Changing an antibody Fv against a Bacillota CPCC domain protein

The target is a cysteine-rich CPCC domain-containing protein from Bacillota: MKYTCPCCGYKTLDEKPPGTYDICEICFWEDDGYQYEHPDEDGANYVSFREAQQNFKKFGAKGEKSLQYVRKPNKSDIKGPNWKPLE

The starting Fv, with its heavy (HC) and light (LC) chains each numbered sequentially: VH: QVQLQQSGPRLVRPSQTLSLTCAISGDSVSNSHALWSWIRQSPSRGLEWLGRTRYYSKWHNDYAVSVKSRITVNPDTSRNQFTLQLNSVTPEDTALYYCARAYREDGTVVSALDYWGQGTLVTVSS VL: QSALTQPASVSGSPGQSITISCTGTSSDGGERNYVSWYQQHPDKAPKVLLYEVNIRPSGVSSRFSGSKSGNTASLTISGLQAEDQADYHCSSLMSGRRWVFGGGTKLTVL

Co-folded model of the target and the binder:
């Protein structure tokens, strides 16, 4: 069973976020529970949670430094039905 | 240059806690690019990663599933070191224990374990 | 079972090239660019030779090179020397953060 990545909204995580430290294979977001609770701060990721979501929307990764480690979503990838980006 | 110096007892009785210390020179335990790790080696299981601690805004710990109910890795910034505690040991915990540093540049994968301590052979025996 | 499979031993003569394989069991579709290799002489700690498949840290001889094809990574040692006689371990990251190791390969230089 896969769980919804807080950053990109796809079901890619092996454990239920937040705070798992799993790394999403689609956007490369590391599930840092601190950054989930403090979406404008740095943490285990070099970008904030809010910035990571914006970057994924713009170019498909949490940030430019991670582009070579991500993959594009495909037809078999499932988006969490209740996922919404930060405001 | 980074150096890791281990210390701790070499004999531990079953059901007790194994405690080891890794002192760091040439780097800081709070270096945000470093994951301070413990690995053990035995003839039957080879190299086995046990866990790590990392500082990035706060301390983050992650442990191997096989030991996560018994293990704690604690940083000590005042002494620039980190420790391993493994509770409720059995003879199957007999191994050569290493501390090591993993390095992670921002936005990349965690790199290799690039600096290792000298190793401590711990025997768990009655 | 170990997640990474290596041959138990390999051998070669001075001046030759040898290759050690490291095969994963994962087929999750992610790129396996996390492979690293370690050399371990008797009674010594492991020493990193390569990380991210083929990147050499400063101070590691260019005789050590790495490659990957599918789920199999390879370490190649060219121009074998007597001091290359050691154990060699591959490793990778499970879920991008937790190390797993191969069983190790003993290299004998004849």
């Amino acid at each position: 069973m896969k769980y919804t990545c807080p950053c990109c909204g796809y079901k890619t995580l092996d454990e239920k976020p937040p705070g798992t430290y799993d790394i999403c294979e689609i956007c490369f977001w590391e599930d840092d529970g601190y950054q989930y609770e403090h979406p404008d701060e740095d943490g285990a990721n070099y970008v904030s949670f809010r910035e990571a979501q914006q970057n994924f929307k713009k170019f498909g990764a949490k940030g430019e430094k991670s582009l070579q480690y991500v993959r594009k979503p495909n037809k078999s990838d499932i988006k969490g039905p209740n996922w919404k980006p930060l405001e | 240059q980074v150096q890791l110096q281990q210390s701790g007892p070499r004999l531990v009785r079953p059901s007790q806690t194994l405690s080891l210390t890794c002192a760091i020179s040439g780097d800081s335990v709070s270096n945000s690019h470093a994951l301070w790790s413990w690995i053990r080696q035995s003839p039957s299981r080879g190299l086995e990663w046990l866990g790590r601690t990392r500082y990035y805004s706060k301390w983050h710990n992650d442990y191997a599933v096989s030991v996560k109910s018994r293990i704690t890795v604690n940083p000590d910034t005042s002494r620039n070191q980190f420790t391993l505690q493994l509770n409720s040991v059995t003879p199957e915990d007999t191994a050569l224990y290493y501390c090591a540093r993993a390095y992670r540049e921002d936005g990349t994968v965690v790199s290799a374990l690039d600096y290792w301590g000298q190793g401590t052979l711990v025997t768990v025996s009655s | 079972q170990s997640a990474l499979t290596q041959p138990a031993s390999v051998s070669g003569s001075p001046g030759q090239s040898i290759t050690i394989s490291c095969t994963g069991t994962s087929s999750d579709g992610g790129e396996r660019n996390y492979v690293s290799w370690y050399q371990q002489h008797p009674d010594k700690a492991p020493k990193v030779l390569l990380y991210e498949v083929n990147i050499r840290p400063s101070g590691v001889s260019s005789r050590f090179s790495g490659s990957k094809s599918g789920n199999t990574a390879s370490l190649t040692i060219s121009g074998l020397q007597a001091e290359d006689q050691a154990d060699y371990h591959c490793s990778s990251l499970m879920s991008g953060r937790r190390w797993v190791f191969g069983g190790g390969t003993k290299l004998t230089v004849l």

Every structure and binding outcome here is a computed prediction, with no measurement behind it.

1. In CDR-H3, HC D106 rests against target Y46, and the backbone of HC G107 hydrogen-bonds to target S66. True or false: HC D106G/G107D strengthens predicted binding. Result: False; predicted binding gets far weaker. No reliable pose emerges. The changes keep the net charge, which suggests that exactly where the aspartate and glycine sit matters.

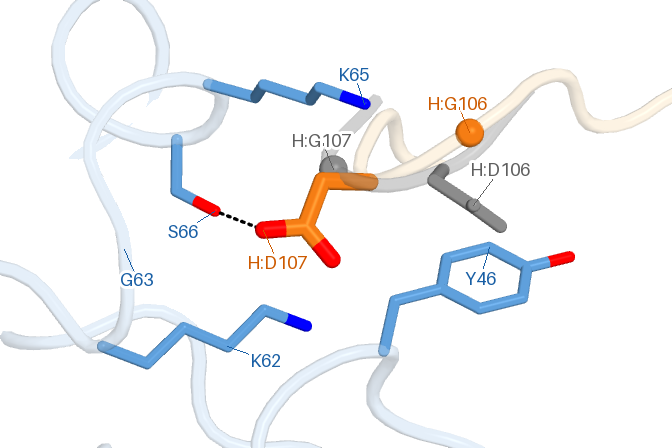
HC D106G/G107D near target Y46, K62, K65 and S66, with old side chains gray, new ones orange and target residues blue. Here and below, any dashes link polar atoms that lie close in one sampled model; a bond that most other predictions lack is treated as absent in the text.

2. HC R104 forms a salt bridge with target E30 while lying near the like charge of target K62. HC G107 bonds to target S66, and HC T108 leans on target Y69. How does HC R104N/G107Y/T108M affect recognition? Result: Predicted recognition suffers badly. The Fv cannot be placed with confidence. Losing the positive charge or adding bulk to the loop could each be responsible.

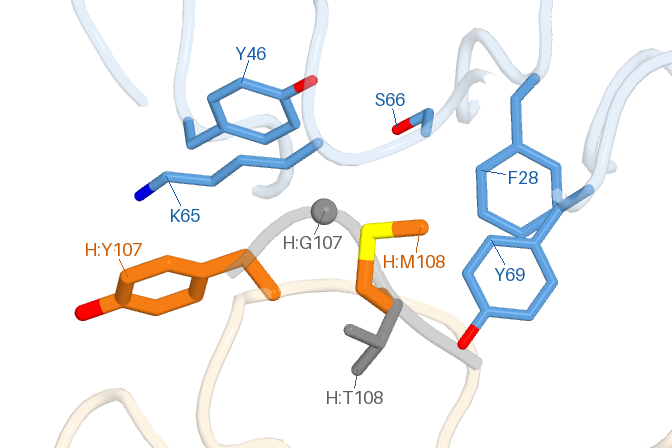
HC G107Y/T108M laid onto the earlier pose, near target F28, Y46, S66 and Y69.

3. HC S57 grazes target D42. In CDR-L3, LC S95 hydrogen-bonds to target D14, while LC R97 bonds to the target's T20 backbone, touches its Y21 and salt-bridges its D22. Does HC S57N with LC S95G/R97Y push affinity up or down? Result: Down, in the prediction. The new contacts are uncertain, but giving up polar partners for two target aspartates is a plausible cost.

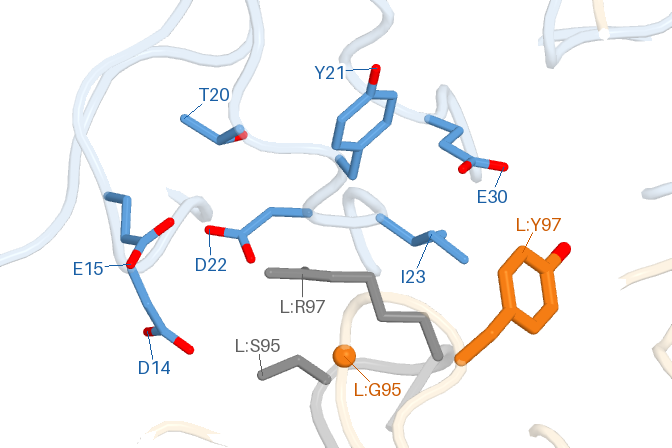
LC S95G/R97Y laid onto the earlier pose, near target D14, T20, Y21 and D22.

4. LC E31, in CDR-L1, has no steady contact with the target. Relative to the running best, is LC E31Y a tighter or a looser binder? Result: Neither; predicted affinity is about the same, and the start remains the running best. The pose shifts, and the tyrosine lies against target I23, E25 and F28, bonding to the backbones of target I23 and Y69. These added contacts do not explain the flat outcome.

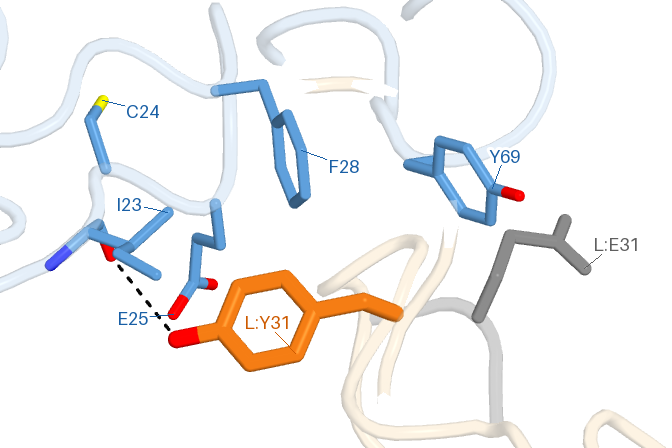
LC E31Y near target I23, E25, F28 and Y69, with the old binder laid onto the new pose.

5. HC S57 brushes target D42, HC G107 bonds to target S66, and LC D28 has no lasting target partner. True or false: HC S57A/G107I with LC D28E strengthens binding. Result: False; computed binding is far weaker. There is no dependable pose to inspect. A branched side chain in place of glycine may restrict the CDR-H3 backbone, though the other changes could contribute.

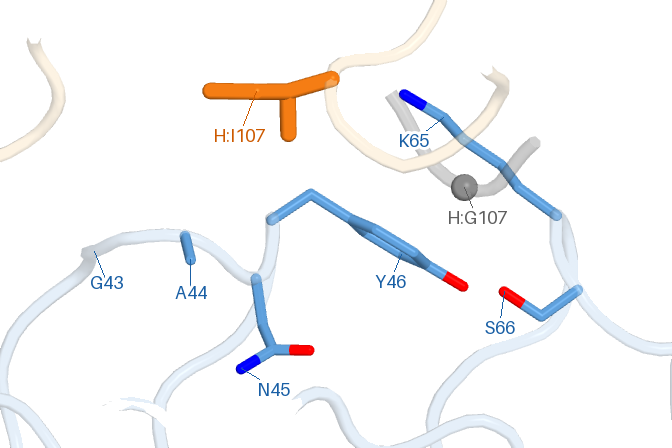
HC G107I laid onto the earlier pose, near target A44, Y46, K65 and S66.

6. HC V109 sits against target F28 and Y69, LC G30 makes no steady contact, and LC R97 engages target T20, Y21 and D22. What does HC V109P with LC G30K/R97I do to recognition? Result: Predicted recognition improves, and all three changes enter the running best. The proline keeps both aromatic contacts. LC K30 takes over the salt bridge to target D22, despite nearby target K2, and LC I97 meets target E30. HC D106 gains a salt bridge to target K65, while LC E52 and LC S95 lose their hydrogen bonds to target Y69 and D14. Proline may steady CDR-H3, but no change can be credited alone.

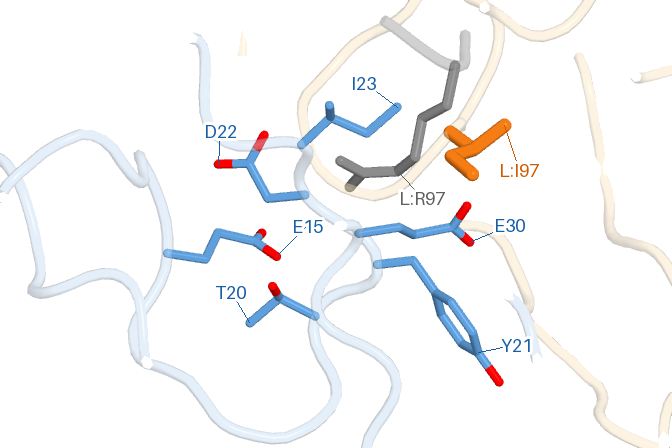
LC R97I near target T20, Y21, D22 and E30.

7. HC R104 now salt-bridges target E30 and bonds to the target's A44 backbone, and LC I97 also touches target E30. In your opinion, does HC R104K with LC I97T move affinity up or down? Result: Up, by a large predicted margin, and both changes are carried forward. The lysine lies near target K62, and the threonine only skims target Y21 and E30. Both HC 104 and HC R54 lose their salt bridges to target E30. Meanwhile, HC Y56 gains contact with target Y34, HC D62 with target Y21, and LC Y34 with target F28. Smaller side chains may let the Fv settle onto these rings.

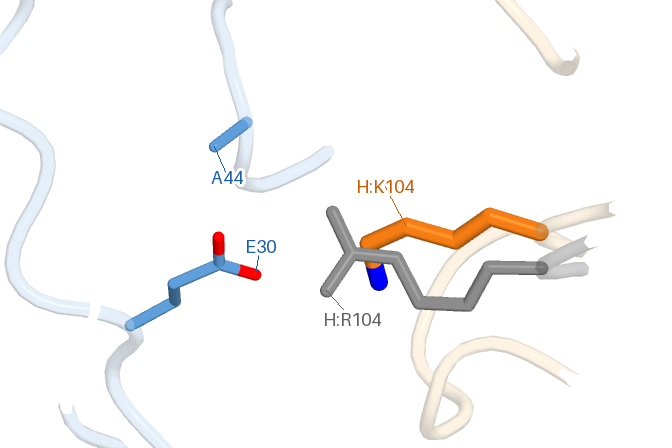
HC R104K near target E30 and A44.

8. HC D106 touches target Y46 and pairs with target K65, while LC R98 pairs with target E15. Is the variant carrying HC D106Y and LC R98S tighter or looser than the running best? Result: Far looser, as modelled. No trustworthy pose is found. Each change removes one partner of a salt bridge, a likely reason for the loss.

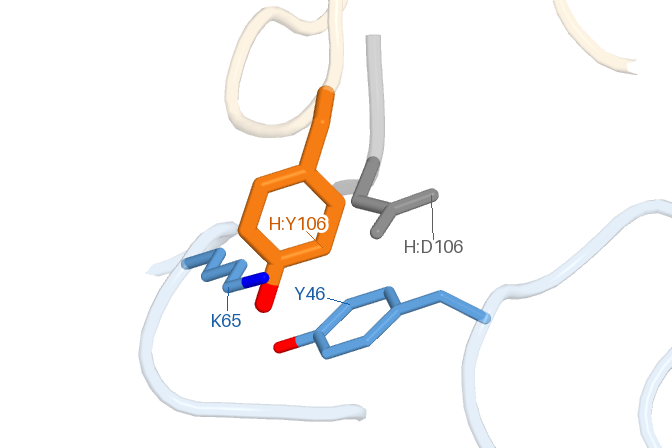
HC D106Y laid onto the earlier pose, near target Y46 and K65.

9. In CDR-H2, HC Y56 hydrogen-bonds to target D32 and nestles against target Y34, G43 and A44. HC G107 bonds to target S66. True or false: HC Y56R/G107S strengthens binding. Result: False; binding is predicted to be far weaker. In a shifted pose, the arginine keeps only target G43 and A44. The serine retains the backbone bond and touches target Y46 and K65. HC R54 regains its salt bridge, but HC D106 loses its own, and HC S57 and H60 leave target Y34. Losing the tyrosine may loosen CDR-H2, and the serine may also disturb CDR-H3.

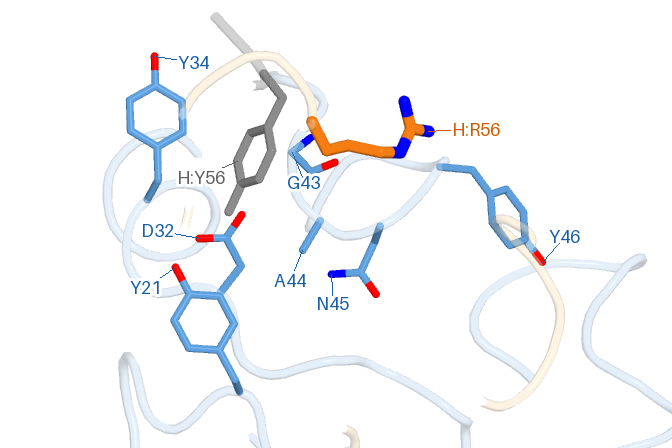
HC Y56R near target D32, Y34, G43 and A44.

10. HC S57 lies against target Y34, and HC T108 against target Y69, which LC E52 just reaches. Can you work out how HC S57L/T108W with LC E52M affects recognition? Result: Computed recognition suffers greatly. The pose is unresolved. All three changes replace polar residues with hydrophobic ones, and the larger leucine and tryptophan may crowd the two target tyrosines.

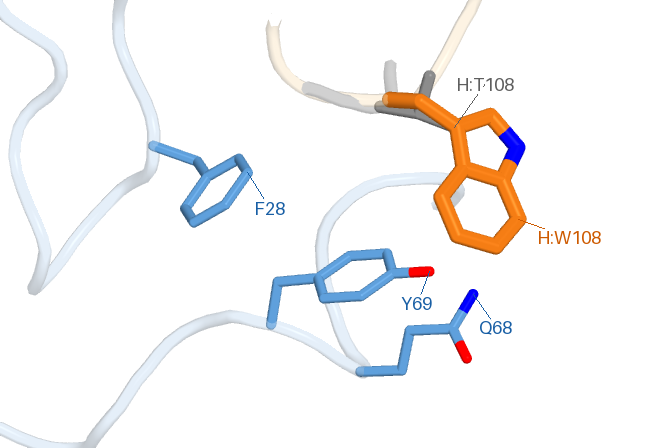
HC T108W near target F28, Q68 and Y69.

11. LC Y34 presses against target F28, and LC R98 salt-bridges target E15. Would you expect LC Y34R/R98E to push affinity up or down? Result: Sharply down, in the prediction. Without a credible pose, the reason is an inference: glutamate would face a like charge at target E15, and arginine would replace a ring-to-ring contact.

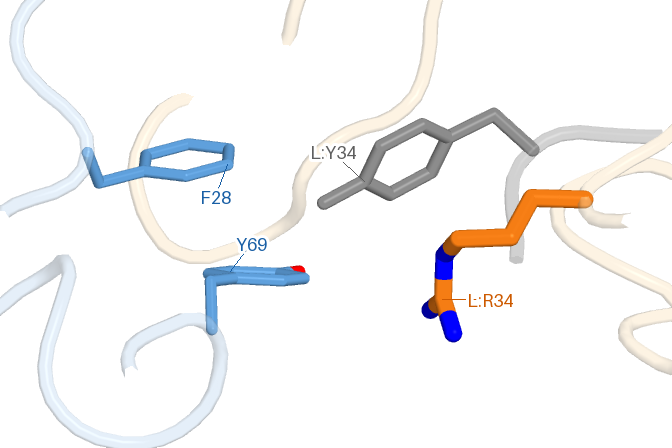
LC Y34R laid onto the earlier pose, near target F28 and Y69.

12. LC E31 still has no steady target contact, and its neighbour is now LC K30. Relative to this running best, is LC E31Y tighter or looser? Result: Tighter, as predicted, and this variant becomes the running best. The tyrosine hydrogen-bonds to target D22 and to the backbone of target I23, and also rests on that isoleucine. LC K30 gains a bond to the target's T12 backbone, and LC T97 settles on target Y21. The same change makes little difference in step 4, so its value appears to depend on the changes carried forward since.

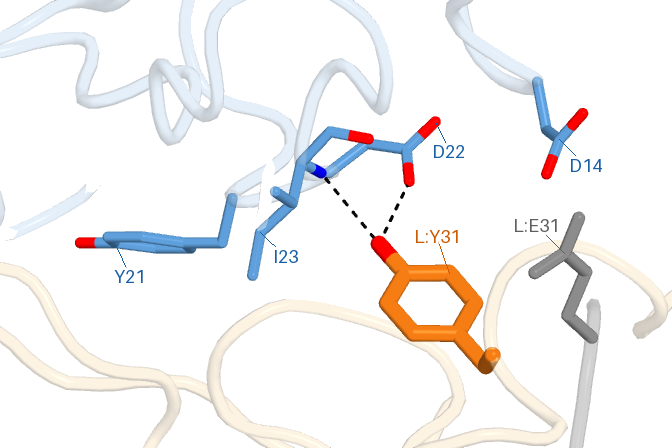
LC E31Y near target D14, Y21, D22 and I23, with the old binder laid onto the new pose.

13. In this running best, HC K104 does form a salt bridge with target E30, while staying near target K62. LC G96 bonds backbone to backbone with target Y21. True or false: HC K104D with LC G96D strengthens binding. Result: False; modelled binding is far weaker. No pose can be assigned reliably. Both changes bring negative charge toward an acidic surface, so repulsion is likely, and losing glycine may also strain CDR-L3.

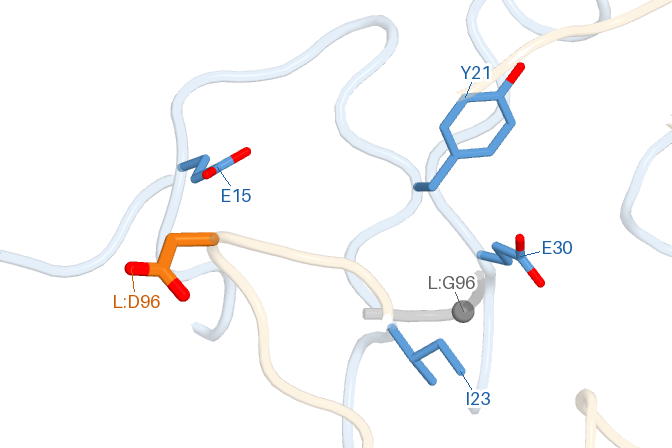
LC G96D laid onto the earlier pose, near target E15, Y21 and E30.

14. HC G107 bonds to target S66, and HC P109 fits against target F28 and Y69. What effect does HC G107D/P109L have on recognition? Result: Predicted recognition suffers. The aspartate touches target Y46 and K62, with the backbone bond switching to the latter. The leucine keeps target F28 but trades target Y69 for I23. HC H33 and R54 gain hydrogen bonds to target Y46 as HC D106 loses touch with it. These gains may not repay the contacts lost at target S66 and Y69.

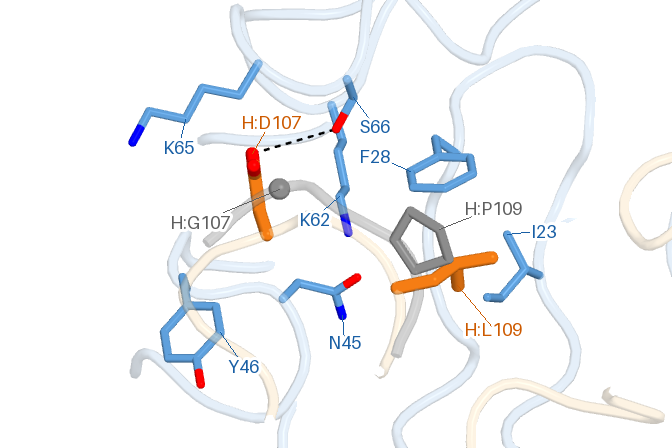
HC G107D/P109L near target I23, F28, Y46, K62 and S66.

15. In CDR-H2, HC R54 lightly brushes target G43 and A44, and HC H60 leans on target Y34. Which way do you think HC R54F/H60M moves affinity? Result: Far down, by prediction. The phenylalanine rests on target A44, while the methionine only grazes target Y21, D32 and A44. HC K104 gains a bond to the target's A44 backbone, but HC Y56 loses its hold on target D32 and Y34. The harm may therefore be indirect, through dislodging that tyrosine.

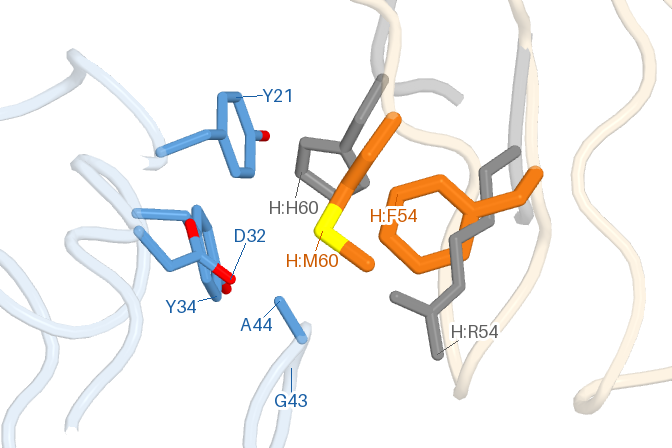
HC R54F/H60M near target Y21, D32, Y34, G43 and A44.

The overall best design comes from step 12 and is predicted to bind far better than the start. It carries HC R104K/V109P and LC G30K/E31Y/R97T: VH: QVQLQQSGPRLVRPSQTLSLTCAISGDSVSNSHALWSWIRQSPSRGLEWLGRTRYYSKWHNDYAVSVKSRITVNPDTSRNQFTLQLNSVTPEDTALYYCARAYKEDGTPVSALDYWGQGTLVTVSS VL: QSALTQPASVSGSPGQSITISCTGTSSDGKYRNYVSWYQQHPDKAPKVLLYEVNIRPSGVSSRFSGSKSGNTASLTISGLQAEDQADYHCSSLMSGTRWVFGGGTKLTVL

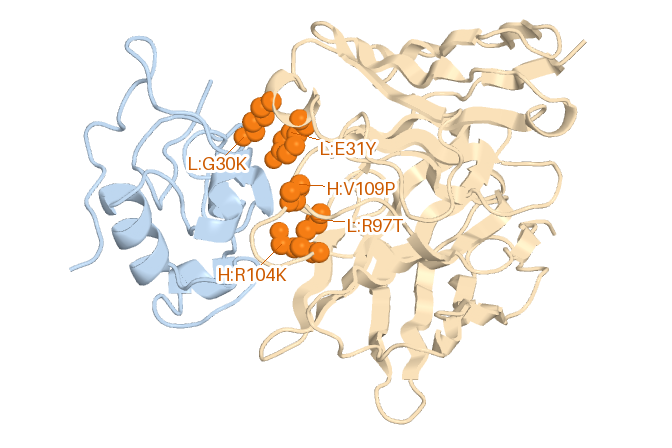
The whole final complex, with the target pale blue, the binder pale orange and side chains that differ from the start as orange spheres.

The predictions favor a binder that matches this target's charges. Positive side chains meet its acids: LC K30 at target D14 and D22, LC R98 at target E15, and HC K104 at target E30. An aspartate at HC 106 meets target K65.

They also favor close packing on the target's exposed rings. Tyrosine at HC 56 spans target D32 and Y34, supported by HC S57 and H60. Compact HC T108 and P109, together with LC Y34, cover target F28 and Y69, while small LC G96 and T97 sit against target Y21. Tyrosine at LC 31 adds hydrogen bonds at target D22 and I23, but helps only in the later background.

The predictions disfavor reversing the paired charges, adding bulk at HC 57 and 108, and disturbing HC Y56 or its neighbours. Every variant that replaces HC G107 also fares worse. Since only LC E31Y is tested alone, these other preferences are inferred from changes made in groups.